# Substitutions in a minibinder against a HEPN domain-containing protein

The target was a HEPN domain-containing protein from Chloroflexota.

Target sequence: MTTEEFEDWLRRAESNLHIARRGRGEGVFLEDLCFEAQQAAEKALKALLIHLSGDYPRVHAFTLLLERLQQHVAVPEPIREVVELSDYAVQIRYPGDYYPVSEEEYERALELAERVLRWVRSQTGQKREGP

Starting binder sequence: SFVERLIRKARERLRRAGMASPRAIEIAERFIRYLFSDDDDLEVDEEEFEDIVELVMPEIFRLIRRAQ

All structures and effects described here came from calculation, and none was measured in an experiment.

Round 1. P58I replaced a proline in binder helix 3 that had no persistent target contact. Computed binding was essentially unchanged, and the starting design remained the parent sequence. The isoleucine found no lasting partner either, although neighboring contacts rearranged.

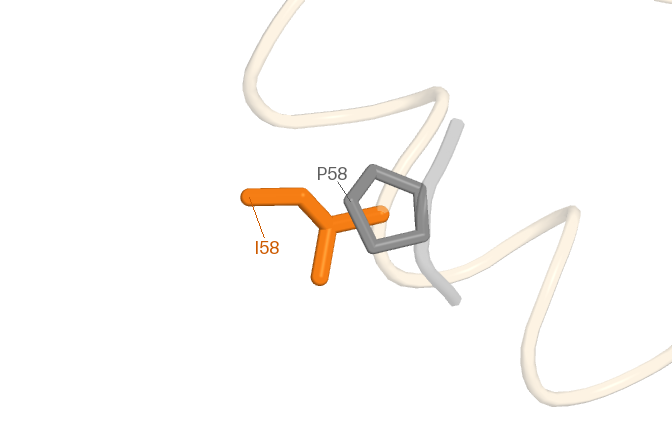
P58I, with the old side chain gray and the new one orange; target residues, blue elsewhere, are too distant to be drawn. Dashes in these pictures mark polar contacts in a single prediction; a bond that most other predictions lack is treated as absent in the text.

Round 2. I52M/L55R/R66F altered helix 3, where Ile52 grazed target Leu64, Leu55 lay against target Glu67, and Arg66 formed salt bridges with target Asp87 and Glu105. The calculation strongly disfavored the set. The binder could not be placed reliably, but removing a positive charge from that acidic patch was one plausible cause.

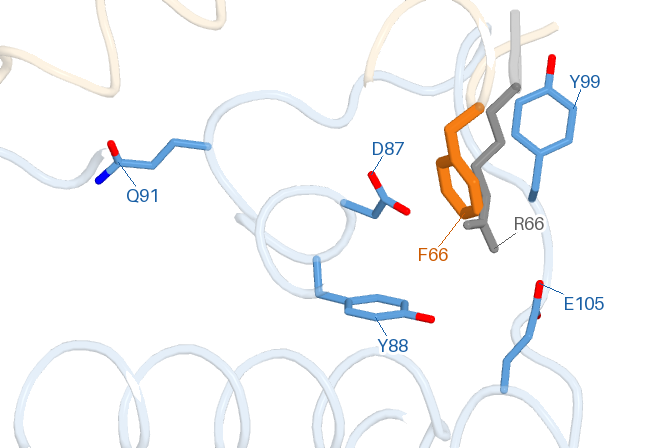
R66F with target Asp87, Tyr99 and Glu105.

Round 3. L35M/E59K/L63Q changed Leu35, which shared a backbone hydrogen bond with target His60; Glu59, which rested on target Thr63 and Val83; and Leu63, which touched target Asp87. Computed binding went down sharply. No trustworthy arrangement emerged, so the charge reversal at binder position 59 was only a suspect.

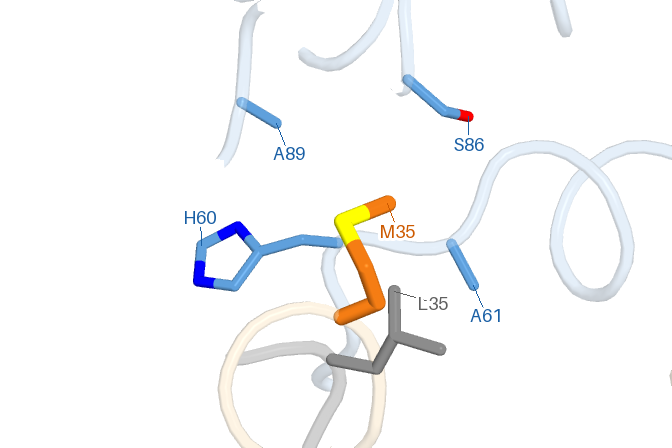
L35M with target His60, Ala61, Ser86 and Ala89.

Round 4. Of the residues replaced in R16E/D51R/L63V, only Leu63 had a regular contact, with target Asp87. The predicted effect was positive, and this became the parent sequence. Arg51 formed a salt bridge with target Glu67, Val63 settled against target Ser86 and Val90, and binder Glu59 now reached target Ala61. Better charge pairing and a smaller side chain may have seated helix 3 more closely, though no substitution was tested separately.

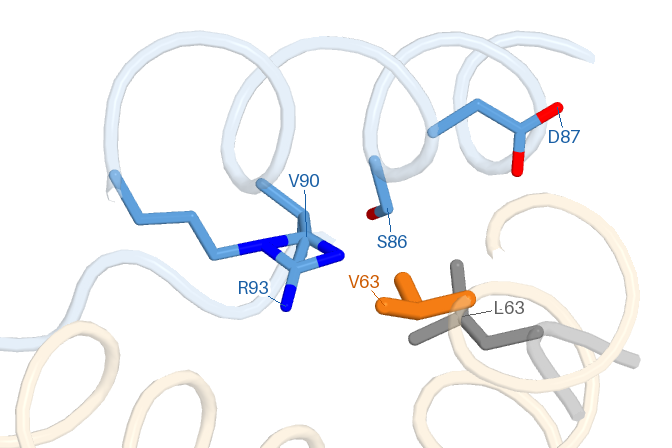
L63V with target Ser86, Asp87 and Val90.

Round 5. D39Y replaced a binder loop aspartate that just brushed target Arg58. The predicted effect was neutral, and the parent sequence stayed. Tyr39 leaned on target Val59, a contact that apparently added little by itself.

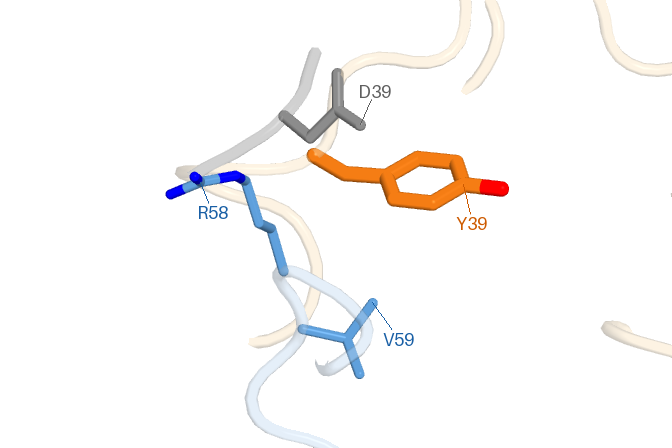
D39Y with target Arg58 and Val59.

Round 6. L35I/E59Q/R62K made conservative substitutions. Leu35 had covered target His60 and Ala61, and Arg62 had paired with target Asp87. Glu59 had hydrogen-bonded to the target's backbone at Phe62 and Thr63 and to its Thr63 and Ser86 side chains. The result was a large predicted loss. The binder's position became uncertain; perhaps a neutral amide could not replace a carboxylate among those hydrogen-bond donors, though the other substitutions could also have been responsible.

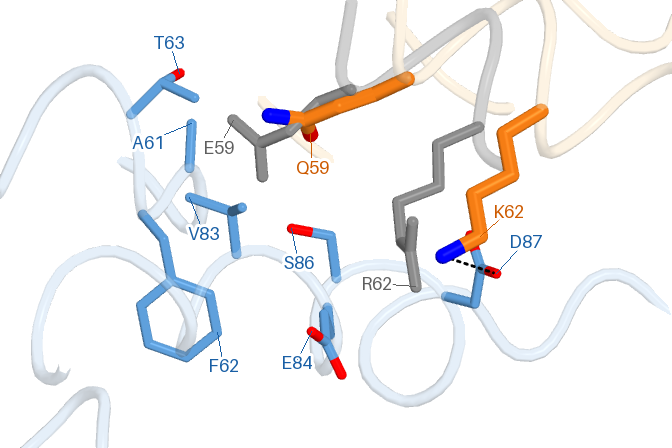
E59Q/R62K with target Phe62, Thr63, Ser86 and Asp87.

Round 7. L35A/D38S/R66K changed Leu35 and Asp38, both in contact with target His60, and Arg66, salt-bridged to target Glu105. The variant was predicted to destabilize the complex. Ala35 kept the backbone hydrogen bond but lost the packing, Ser38 still bonded to target His60, and Lys66 paired with target Asp87 instead. Binder Glu59 also lost its bond to the backbone of target Phe62. These losses probably outweighed the new hydrogen bonds from binder Tyr34 and Lys66.

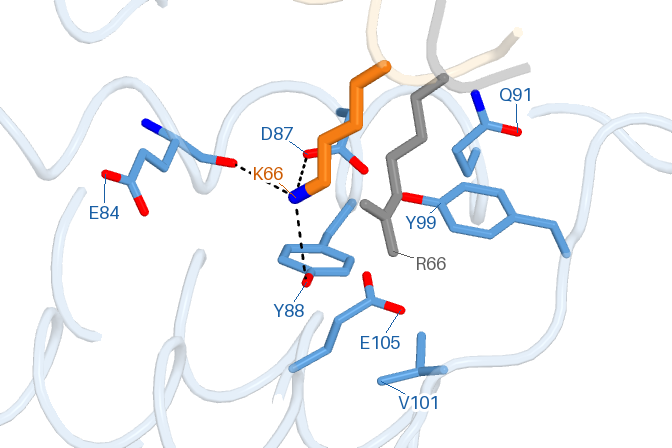
R66K with target Glu84, Asp87, Tyr88 and Glu105.

Round 8. L6V/A28G/D39Y changed Leu6 and Ala28, neither engaged with the target, and Asp39, at the edge of target Arg58. Computed binding went up, and the variant became the parent sequence. Tyr39 again lay on target Val59 but now added a backbone hydrogen bond with target Arg58, while binder Tyr34 bonded to target Glu42. Because D39Y alone had been neutral, one or both of the smaller residues probably contributed, perhaps by letting the binder adjust its shape.

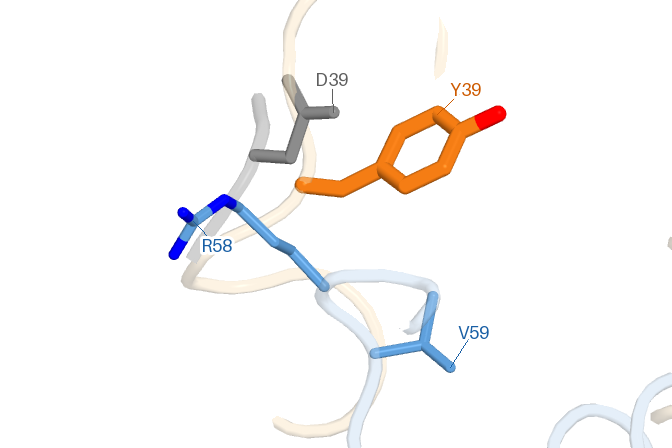
D39Y beside target Arg58 and Val59.

Round 9. Y34N/Y39I/E59R removed Tyr34 from target Glu42, His60 and Ala89, Tyr39 from target Arg58 and Val59, and Glu59 from its network around target Thr63. The predicted effect was strongly negative. The binder shifted, with Asn34 on target Val90, Ile39 on target Leu64 and Arg59 paired with target Asp87, and binder Leu35 lost its backbone bond to target His60. The new salt bridge apparently could not make up for the lost anchors.

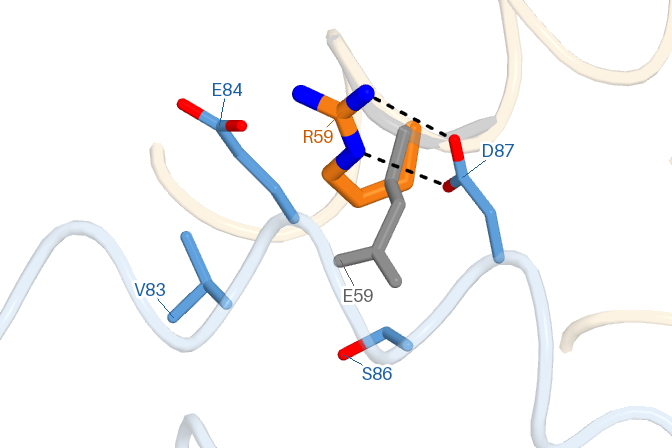
E59R with target Glu84 and Asp87, the old binder superimposed on the new pose.

Round 10. R13K exchanged a helix 1 arginine that had no regular partner on the target. The calculation showed no real preference, and the parent sequence was retained. Lys13 kept the charge and likewise stayed off the target; a new salt bridge between binder Asp40 and target Arg58 brought no evident benefit.

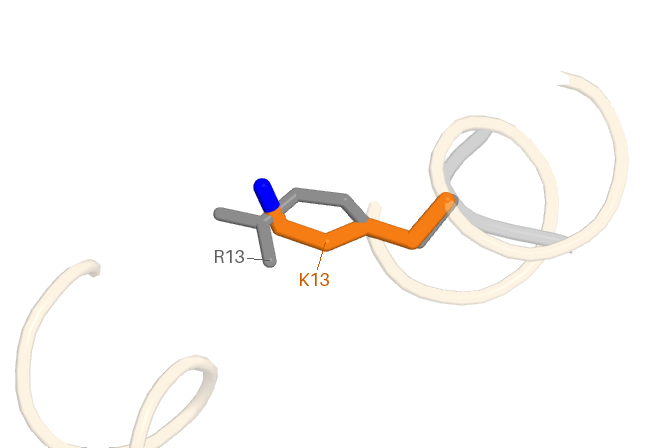
R13K, with no target residue near enough to draw.

Round 11. F31W/D40S/R62F replaced Phe31, which sat on target Val90; Asp40, which skimmed target Arg58; and Arg62, which lay along target Glu84 and paired with target Asp87. Computed binding went far down. Trp31 moved onto target Ser86, Ser40 made no lasting contact, and Phe62 scarcely reached target Asp87. The missing salt bridge, the bulkier indole or both may have been responsible.

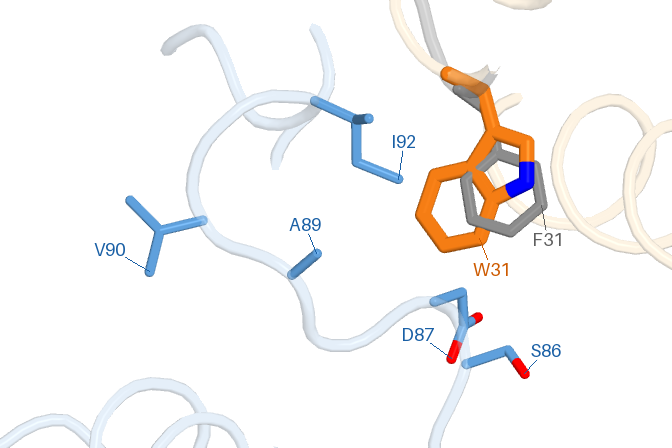
F31W with target Ser86, Ala89 and Val90.

Round 12. P58I was tried again on the current parent sequence, where Pro58 still lacked a stable target contact. It gave a predicted gain and was carried forward. Ile58 now packed against target Thr63, which it had not done in round 1. The substitutions accepted in between had presumably brought this position within reach of the threonine.

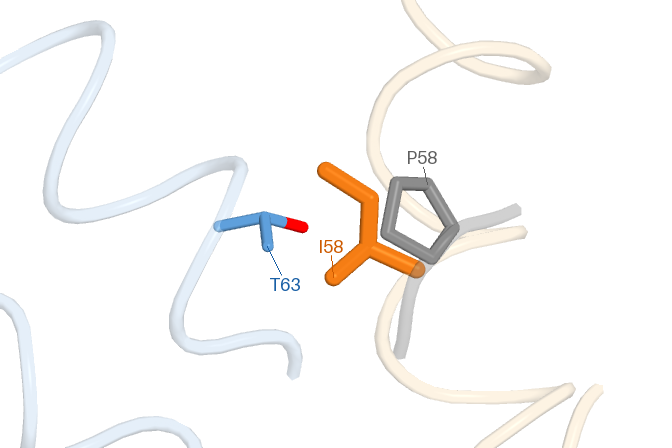
P58I with target Thr63.

Round 13. I27V/D38E/I58F changed Ile27, in glancing contact with target Ile92; Asp38, hydrogen-bonded to target His60; and Ile58, against target Thr63. The combination was disfavored by the calculation. Val27 behaved much like the isoleucine and Phe58 extended to target Val83, but Glu38 lost the hydrogen bond. Since both aspartate and serine had made that bond, glutamate may have been too long, although its effect was not isolated.

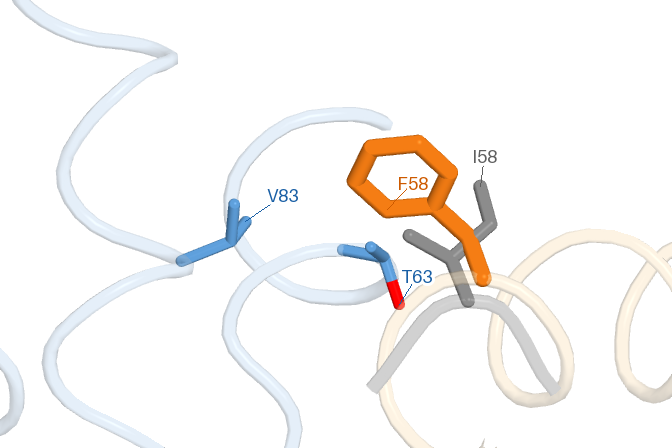
I58F with target Thr63 and Val83.

Round 14. R30E/L35A/D40E replaced Arg30, which lay across target Ile92 and Tyr94; Leu35, on target His60 and Ala61; and Asp40, near target Arg58. A predicted loss followed. Glu30 made only marginal contacts, and Ala35 again kept just its backbone bond. Glu40 formed a salt bridge with target Arg58, which seemingly did not repay the lost packing.

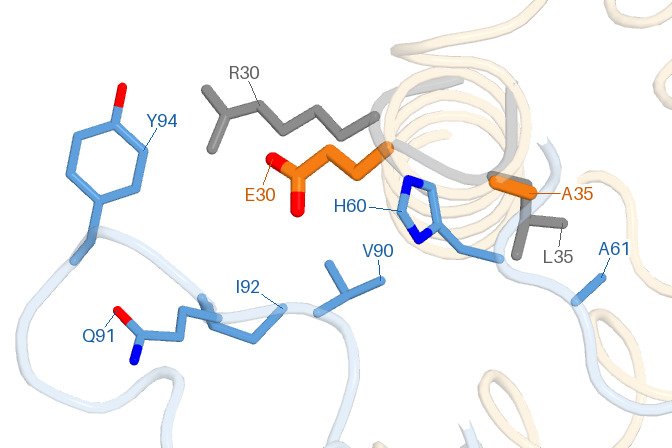
R30E/L35A with target His60, Ala61, Ile92 and Tyr94.

Round 15. R30K/E59H/R66Y changed Arg30, on target Ile92 and Tyr94; Glu59, bonded to target Phe62, Thr63 and Ser86; and Arg66, bridging target Asp87 and Glu105. The set was predicted to destabilize the complex severely. The binder moved: Lys30 paired with target Asp97, His59 turned to target Asp87, and Tyr66 lay along target Tyr98, Tyr99 and Pro100. Losing the glutamate's hydrogen bonds together with the Arg66 salt bridges probably unseated helix 3.

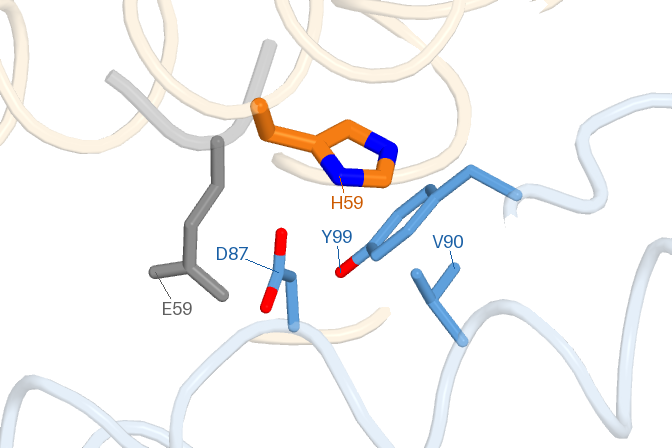
E59H with target Asp87, Val90 and Tyr99, the old binder overlaid on the new pose.

Round 16. E26L/I27V/L55I replaced Glu26, which had no consistent contact; Ile27, just within reach of target Ile92; and Leu55, which touched target Leu64 and Glu67 and hydrogen-bonded through its backbone to target Thr63. Computed binding went down. Leu26 and Val27 added no contacts, while Ile55 packed against target Thr63, Leu64 and Glu67 without the hydrogen bond. A β-branched side chain may have suited the helix less well, but the contacts explained the result only in part.

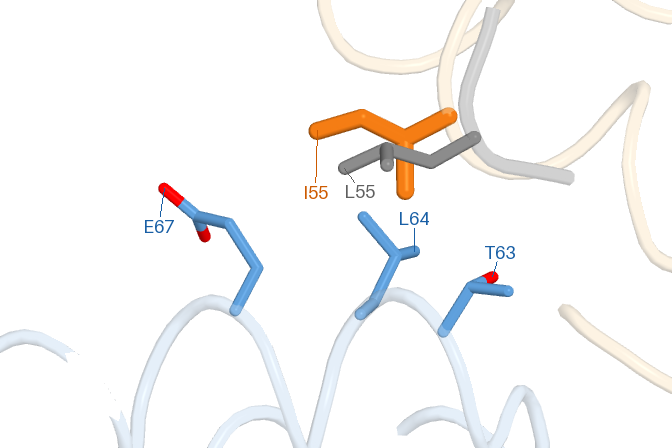
L55I with target Thr63, Leu64 and Glu67.

The best design was the parent sequence from round 12, carrying L6V/R16E/A28G/D39Y/D51R/P58I/L63V. It showed a large predicted gain over the start, and its interface was modelled with confidence.

Final binder sequence: SFVERVIRKARERLREAGMASPRAIEIGERFIRYLFSDYDDLEVDEEEFERIVELVMIEIFRVIRRAQ

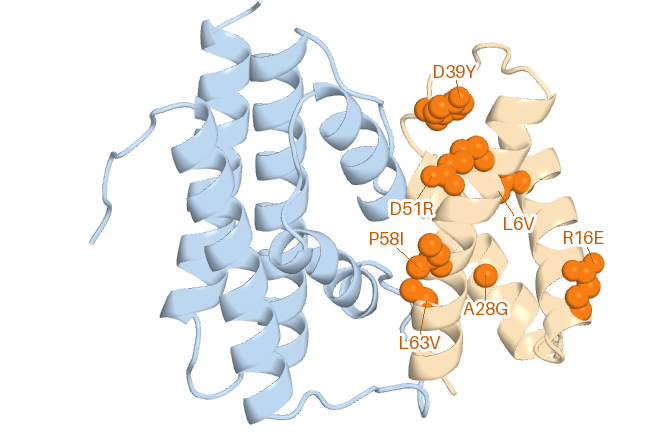
The final complex, with the target pale blue, the binder pale orange and side chains that differ from the start as orange spheres.

The predictions favored a binder that gripped the target from Arg58 to Leu64. On the binder, that meant glutamate at 59 to accept hydrogen bonds, leucine at 35 for packing, aromatic residues at 34, 36 and 39, and a short hydrogen-bonding side chain at 38. Arginines at binder positions 51, 62 and 66 matched target Glu67, Asp87 and Glu105, while binder Arg23 paired with target Asp97. Aliphatic residues at binder positions 52, 55, 56 and 58 covered target Thr63 and Leu64, and binder Arg30, Phe31 and Val63 lined the target between Ser86 and Tyr94.

The calculation disfavored every variant that replaced binder Leu35, Glu59, Arg62 or Arg66, even conservatively, though these were always changed alongside other residues. Extra salt bridges to target Arg58 offered no evident advantage, and tyrosine at 39 and isoleucine at 58 were favored only in the company of other binder substitutions.